The starting design is a nanobody (VHH) that settles into no reliable position on its target, an ABM domain-containing protein from Acetobacteraceae. All structures and outcomes here are computed predictions, and none has been checked by experiment.

Target: MSCEIVRAFTVLPSQIETFESTYGPEGPWARLYRNVRDYRGTRLIADMAKRGDYIAIDEWSSHEAWLAFQNDHPDAFAALDAACSPLLQTMTFIGAFRVVSP

Starting nanobody: QVQLVESGGGMVQPGGSLRLSCAASGFTVGNHYMSWVRRAPGKGPEWVSTIRYFGGGKYYADSVKGRFTISRDNAKNTLYLQMNSLKPEDTALYYCARARGVAEGTGRVDYWGQGTQVTVSS

A model of the two together, with the target as the first chain:
Amino acid sequence: MSCEIVRAFTVLPSQIETFESTYGPEGPWARLYRNVRDYRGTRLIADMAKRGDYIAIDEWSSHEAWLAFQNDHPDAFAALDAACSPLLQTMTFIGAFRVVSP
Amino acid sequence: QVQLVESGGGMVQPGGSLRLSCAASGFTVGNHYMSWVRRAPGKGPEWVSTIRYFGGGKYYADSVKGRFTISRDNAKNTLYLQMNSLKPEDTALYYCARARGVAEGTGRVDYWGQGTQVTVSS
């Protein structure tokens, strides 16, 4: 059952361009996931009313696949989260969701 | 407003156990990396343990592996550190922190608590 992993960000105004490229197809997150079969992609969406506020929605083939990836690559995932930290005012893990209805 | 309030510190003999608690308000502990950091007398901060947001891993400094266990209770919005087999070198002021990741050493910290004192002596 597919799984949507949701994170919220408030990005430092001076870092918006860097943040968007970091989560883009040439960024380090795309490189981390590049050959991961169960990863389905990321939607990065910006709040239309609050400049610098973003939601990232990572789609995985299952919740178990997402957990397994994190557990199989604990240092790489943690290092990337730490490296991205200077771009952000805040980062919040919102949750893992299953799609119930379109 | 964000608050982190530590408790559960005290004096204990070597080999003893303590459980530290950190009551959080203003945010949900399960949505963030949460860490314990300690400061021994005359030393700088030393990272002890981190728990990753939702379903994620638990990480420990080599000096505490096998003796300390980090956990959280999302219903009570509280972070815990169970400390077993305590040694005199574990004597320190222990802080709860909301962090932005796990790396060897301390990661960037959003908020700190006031700390709770742990003293291990015979």
């Amino acid at each position: 059952m597919s799984c949507e992993i949701v994170r919220a960000f408030t990005v430092l105004p001076s870092q918006i361009e860097t943040f968007e490229s970091t989560y883009g197809p040439e960024g380090p997150w795309a490189r981390l996931y590049r050959n991961v079969r169960d990863y389905r992609g990321t939607r990065l969406i910006a709040d239309m009313a609050k400049r610098g506020d973003y939601i990232a929605i990572d789609e995985w083939s299952s919740h178990e696949a997402w957990l397994a990836f994190q557990n199989d690559h604990p240092d790489a995932f943690a290092a990337l989260d730490a490296a991205c930290s200077p771009l952000l005012q805040t980062m919040t893990f919102i949750g893992a969701f299953r799609v119930v209805s379109p | 407003q964000v608050q982190l309030v530590e408790s559960g510190g005290g004096m204990v003999q070597p080999g003893g156990s303590l459980r530290l608690s950190c009551a959080a308000s203003g945010f949900t502990v399960g949505n963030h990396y949460m860490s314990w950091v300690r400061r021994a007398p005359g030393k700088g901060p030393e990272w002890v343990s981190t728990i990753r947001y939702f379903g994620g891993g638990k990480y420990y400094a080599d000096s505490v592996k096998g003796r300390f266990t980090i956990s959280r209770d999302n219903a009570k919005n509280t972070l815990y550190l169970q400390m077993n087999s305590l040694k005199p070198e574990d004597t320190a002021l222990y802080y709860c922190a909301r962090a932005r990741g796990v790396a060897e050493g301390t990661g960037r910290v959003d908020y700190w608590g006031q700390g709770t004192q742990v003293t291990v002596s015979s």

Residues are numbered sequentially along each chain, not by an antibody scheme. Every mutation is made in the nanobody, on the best design so far, called the template.

## Mutant 1: R108D

R108D reverses a charge in CDR3, where the unplaced starting design has no contacts to assign. The mutant outperforms the start in silico and becomes the template. The nanobody now has a defined pose, with D108 just brushing target S85. So light a contact explains little, and the charge change may act indirectly.

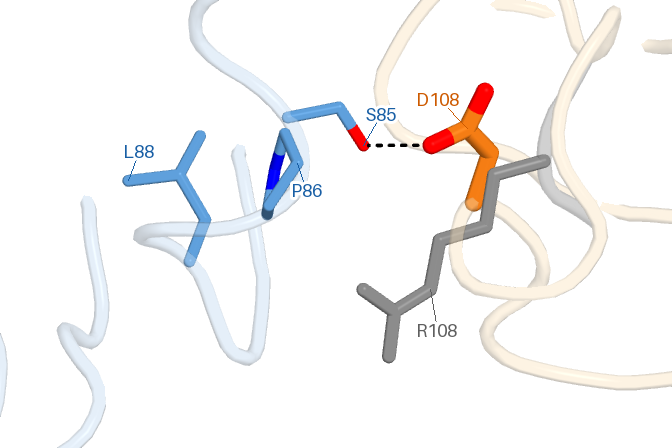
R108D near target S85, P86 and L88, with the old side chain gray, the new one orange and target residues blue. In every panel, a dashed line is a polar contact in that particular model; the text counts only contacts that most of the models share.

## Mutant 2: R52Q

R52Q shortens and neutralizes a CDR2 arginine that hydrogen-bonds to target Q70 and lies against Q70 and F77. The mutation is predicted to diminish binding sharply. No reliable pose remains, suggesting that this template depends on the arginine's hold on the target's helices.

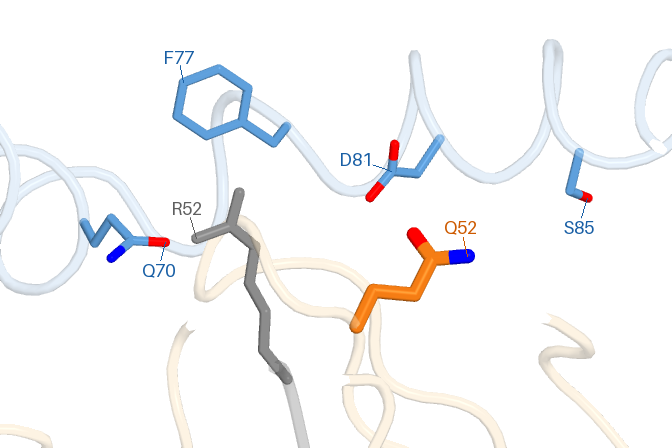
R52Q with target Q70, F77, D81 and S85.

## Mutant 3: R52Q and Y53F

R52Q is now paired with Y53F, which removes the hydroxyl from a CDR2 tyrosine resting against target M91 and F93. The pair underperforms heavily in silico. The nanobody cannot be placed, and since R52Q alone has that effect, the part played by Y53F is unclear.

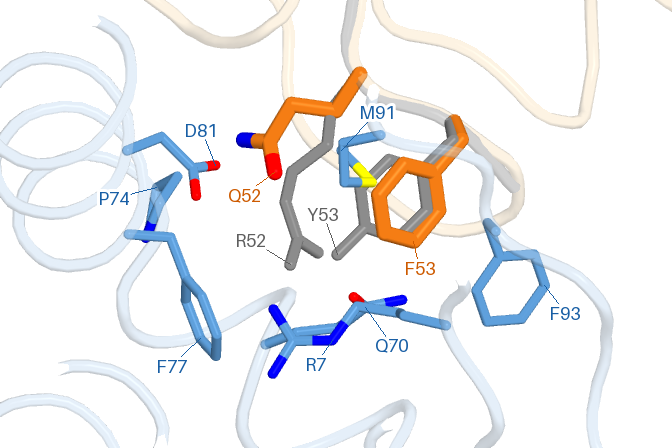
R52Q and Y53F overlaid on the template's pose, with target R7, Q70, F77, D81, M91 and F93.

## Mutant 4: Y53F

Y53F alone keeps R52 and changes only the ring that meets target M91 and F93. Predicted binding falls steeply. The pose is again lost, so the hydroxyl seems to matter in this template, though it has no identified hydrogen bond to the target.

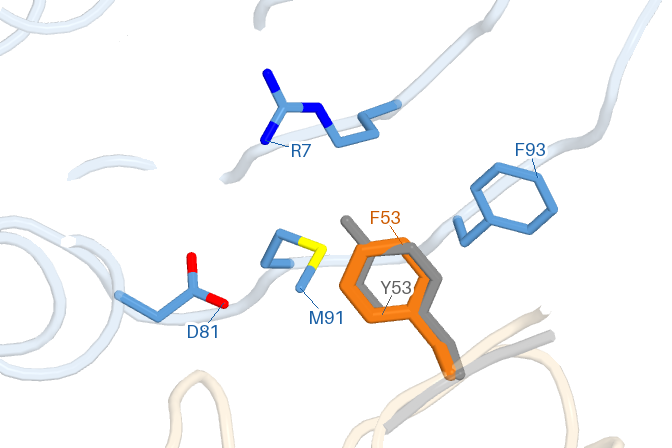
Y53F overlaid on the template's pose, with target R7, D81, M91 and F93.

## Mutant 5: G57L

G57L adds a hydrophobic side chain at a CDR2 position with no consistent target contact. It is predicted to boost binding and joins the template. L57 lies against target Q70, N71 and P74, while nanobody R52 gains a salt bridge to target D81. The leucine probably steadies CDR2 by covering surface that glycine cannot reach.

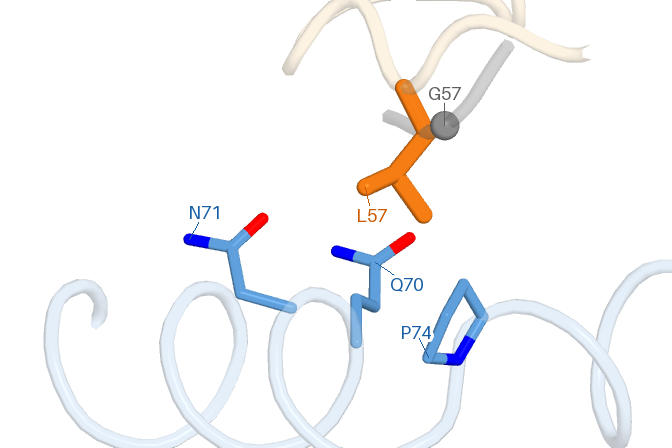
G57L with target Q70, N71 and P74.

## Mutant 6: N31Q

In CDR1, N31 leans on target F93 and forms a backbone-to-backbone hydrogen bond with it. N31Q lengthens the side chain by one carbon. In silico, the mutant falls far below the template. It has no dependable pose, perhaps because the longer amide disturbs the loop's fit against the target strand.

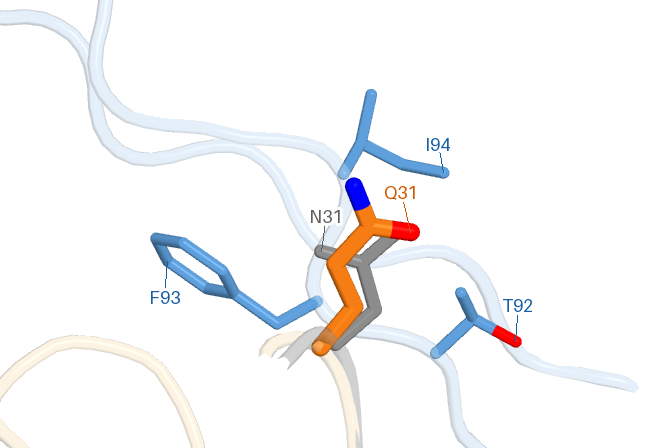
N31Q overlaid on the template's pose, with target T92, F93 and I94.

## Mutant 7: R52N and V102F

R52N replaces the arginine that engages target Q70, F77 and D81, while V102F enlarges a CDR3 valine touching target A78. Together they are predicted to diminish binding greatly. Placement becomes uncertain. Asparagine may be too short or phenylalanine too bulky, but their effects cannot be separated.

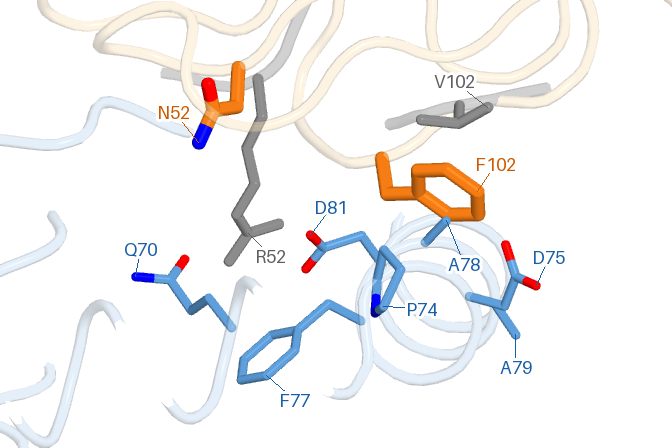
R52N and V102F overlaid on the template's pose, with target Q70, F77, A78 and D81.

## Mutant 8: R100L

R100L changes a CDR3 arginine that hydrogen-bonds to the target backbone at S85 and L88 and rests against L88 and T90. The mutant underperforms by a wide margin in silico. No clear pose survives, plausibly because a leucine side chain cannot donate hydrogen bonds to backbone carbonyls.

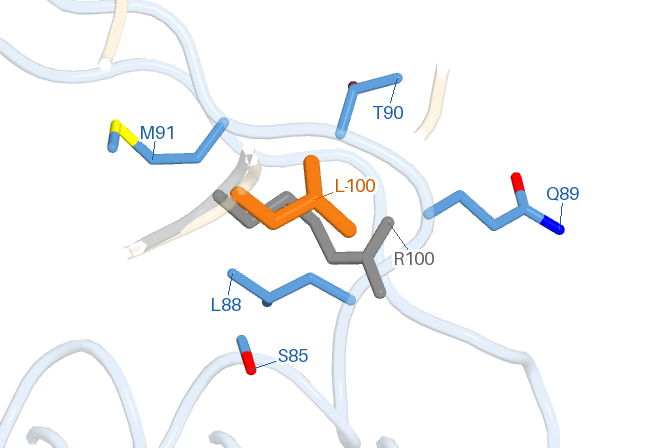
R100L overlaid on the template's pose, with target S85, L88, Q89, T90 and M91.

## Mutant 9: N31H

N31H puts an imidazole ring on the CDR1 residue whose backbone pairs with target F93. Binding is predicted to be much weaker. The nanobody loses its placement, suggesting that a polar ring is no substitute for the compact amide.

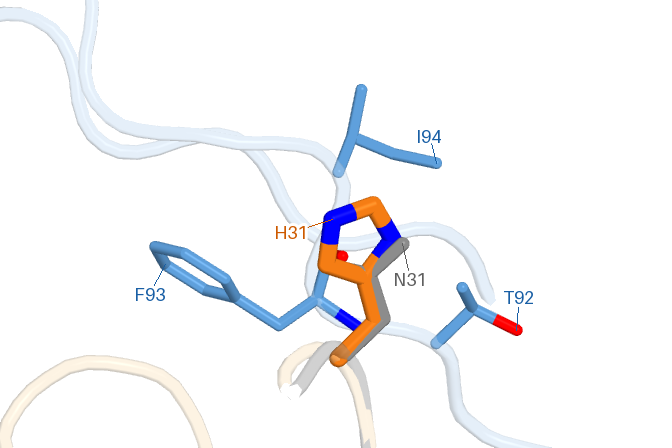
N31H overlaid on the template's pose, with target T92, F93 and I94.

## Mutant 10: F54L

F54L swaps a CDR2 ring, nestled against target H63, W66, L67 and F93, for a branched side chain. A large drop in predicted binding follows. The pose is unresolved, and leucine's shape may suit this largely aromatic patch poorly despite its hydrophobicity.

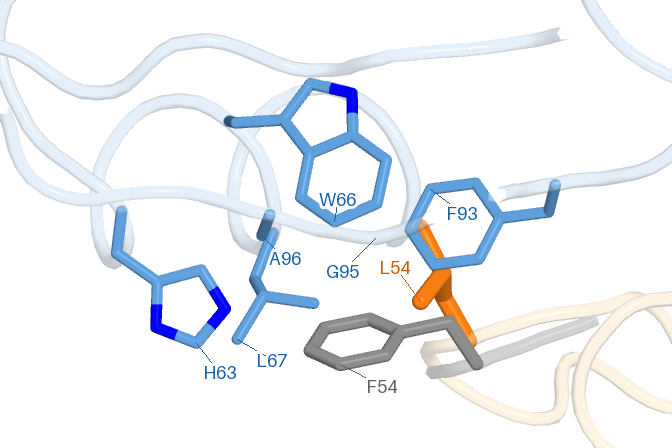
F54L overlaid on the template's pose, with target H63, W66, L67 and F93.

## Mutant 11: R98S

R98S puts a small polar residue in place of a CDR3 arginine that only grazes target T90. The mutant strongly underperforms in silico. Its pose is lost, which that faint contact does not explain.

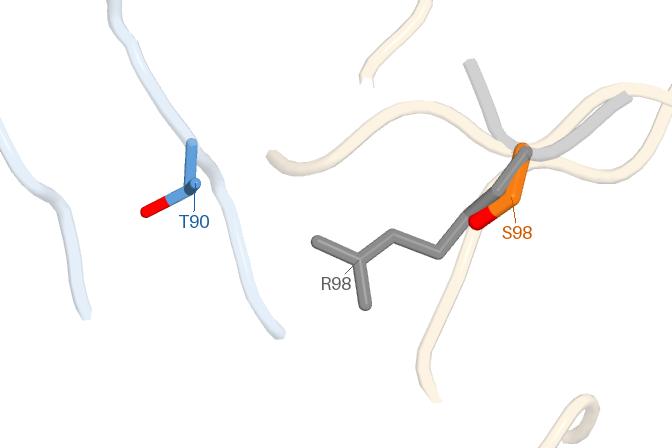
R98S overlaid on the template's pose, with target T90.

## Mutant 12: R52Q

R52Q returns on the template carrying L57, where R52 hydrogen-bonds to target Q70, touches F77 and pairs with D81. The mutant outperforms the template in silico and replaces it. Q52 keeps the hydrogen bond to Q70 and gives up the salt bridge. Only G57L separates this design from mutant 2, so the leucine's added packing probably makes the arginine dispensable.

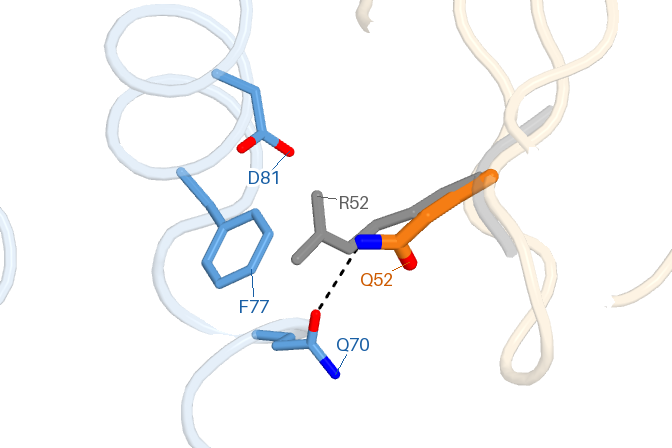
R52Q with target Q70, F77 and D81.

## Mutant 13: Y53F

With Q52 and L57 in place, Y53F again removes the hydroxyl from the ring against target M91 and F93. The mutation is predicted to boost binding and is kept. F53 retains those contacts and adds target R7 and F77, suggesting that the less polar ring now seats more snugly. The same Q52 and F53 pair fares poorly in mutant 3, which lacks only L57.

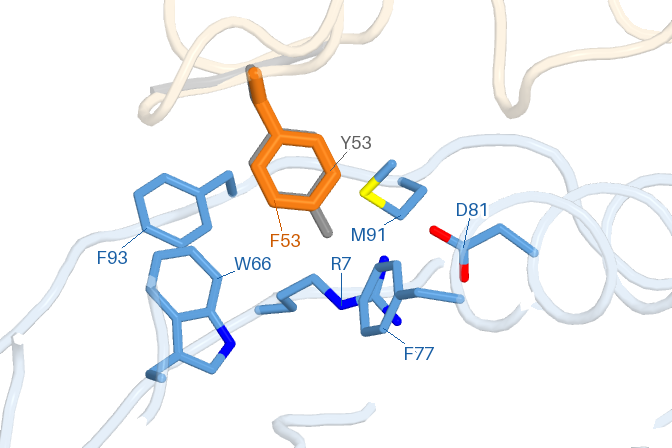
Y53F with target R7, W66, F77, D81, M91 and F93.

## Mutant 14: R98L

R98L tries a hydrophobic residue at the CDR3 position that skims target T90. Computed binding is far poorer than the template's. As with serine, no trustworthy pose emerges, so the arginine may support the shape of CDR3 more than the interface itself.

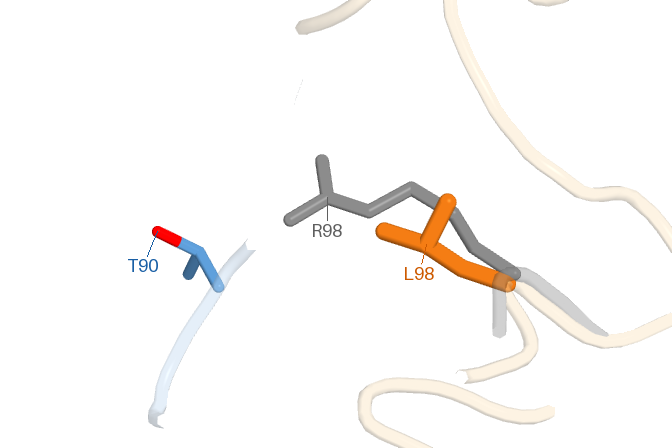
R98L overlaid on the template's pose, with target T90.

## Mutant 15: N31Q

N31Q is repeated with the revised CDR2, while N31 still touches target F93 and bonds to its backbone. The mutant underperforms severely in silico. The pose disappears again, so the CDR2 changes do not appear to relax the demands on CDR1.

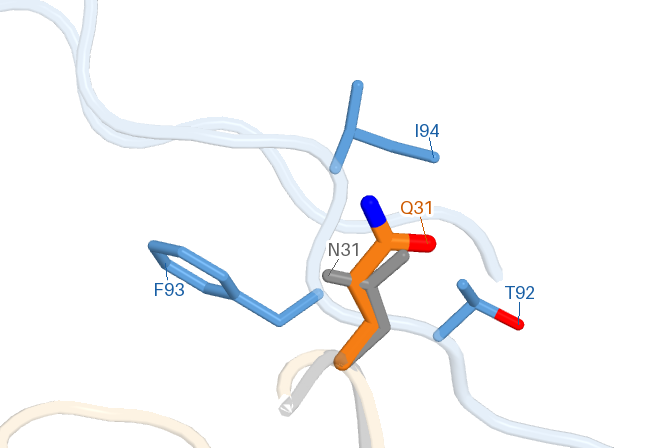
N31Q overlaid on the template's pose, with target T92, F93 and I94.

## Mutant 16: Q52F

Q52F introduces an aromatic ring where glutamine, in this template, lightly touches target Q70 and F77. The change is predicted to diminish binding substantially. The nanobody has no settled position. Phenylalanine may crowd the site, and it cannot offer Q70 the hydrogen bond that arginine or glutamine can.

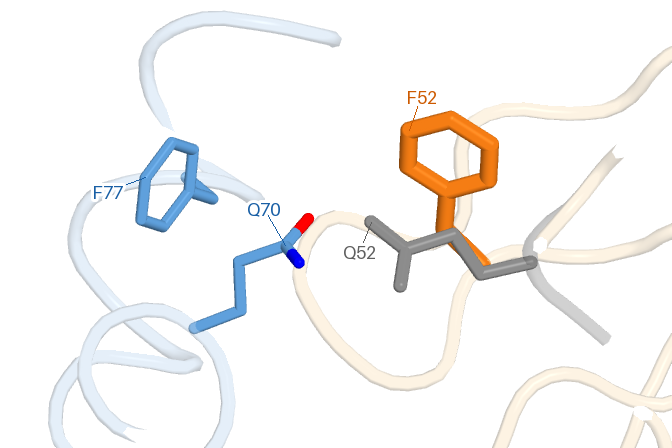
Q52F with target Q70 and F77.

## Mutant 17: F54G and E104P

F54G removes the CDR2 ring lying against target H63, W66 and F93, and E104P replaces a CDR3 glutamate with no lasting target contact. In silico the pair outperforms the template, and both are carried forward. G54 merely grazes F93 and P104 still has no steady partner, so contacts do not explain the gain. Glycine might ease a turn, or proline might stiffen CDR3, but neither is tested alone.

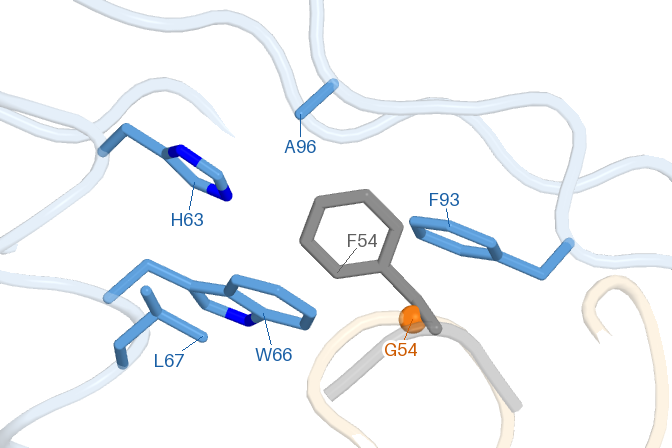
F54G with target H63, W66, L67, F93 and A96.

## Mutant 18: N31S

N31S shrinks the CDR1 residue that lies against target F93 and pairs with its backbone. Predicted binding drops far below the template's. Serine loses the pose just as glutamine and histidine do. All have the backbone needed for the bond, so asparagine's side chain probably helps position it.

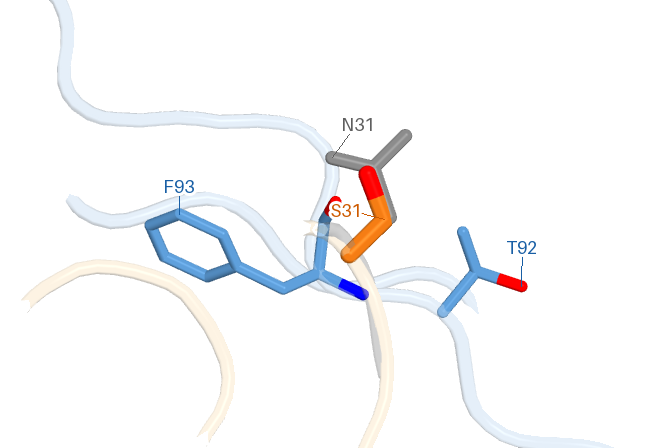
N31S overlaid on the template's pose, with target T92 and F93.

## The resulting design

The best design is mutant 17, carrying R52Q, Y53F, F54G, G57L, E104P and R108D. It far outperforms the start in silico, and its interface is predicted with confidence.

Final nanobody: QVQLVESGGGMVQPGGSLRLSCAASGFTVGNHYMSWVRRAPGKGPEWVSTIQFGGGLKYYADSVKGRFTISRDNAKNTLYLQMNSLKPEDTALYYCARARGVAPGTGDVDYWGQGTQVTVSS

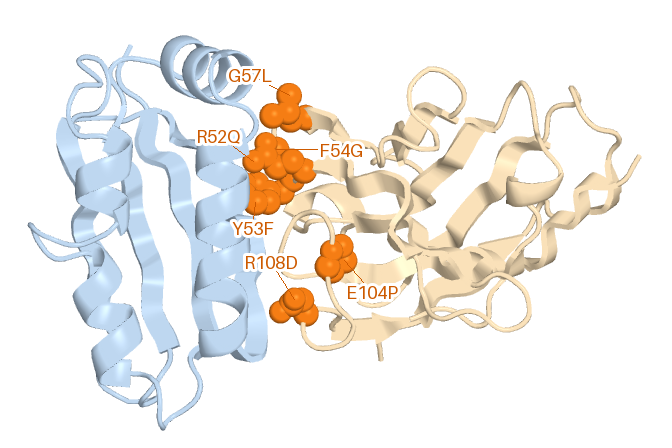
The final complex, with the target pale blue, the nanobody pale orange and side chains that differ from the start as orange spheres.

## What this target wants

The predictions favor a binder that spans the target's strands and neighboring helices. Along the strand, nanobody N31 and H32 hydrogen-bond to the backbone of target F93 and M91, respectively, while an aromatic ring at binder position 53 meets target R7, F77, M91 and F93.

On the helical side, they favor hydrophobic packing, with nanobody L57, Y59 and V102 covering the surface around target P74 and A78. Polar side chains complete the fit: nanobody Q52 bonds to target Q70, Y33 to target D81, and R100 and D108 to target S85.

The models argue for keeping the binder's N31, R98 and R100, and for avoiding phenylalanine at 52 and leucine at 54. Glycine at 54 is supported only alongside P104. Q52 and F53 are favored only once L57 is present, so a mutation rejected on one template can be worth retesting after its neighbors change.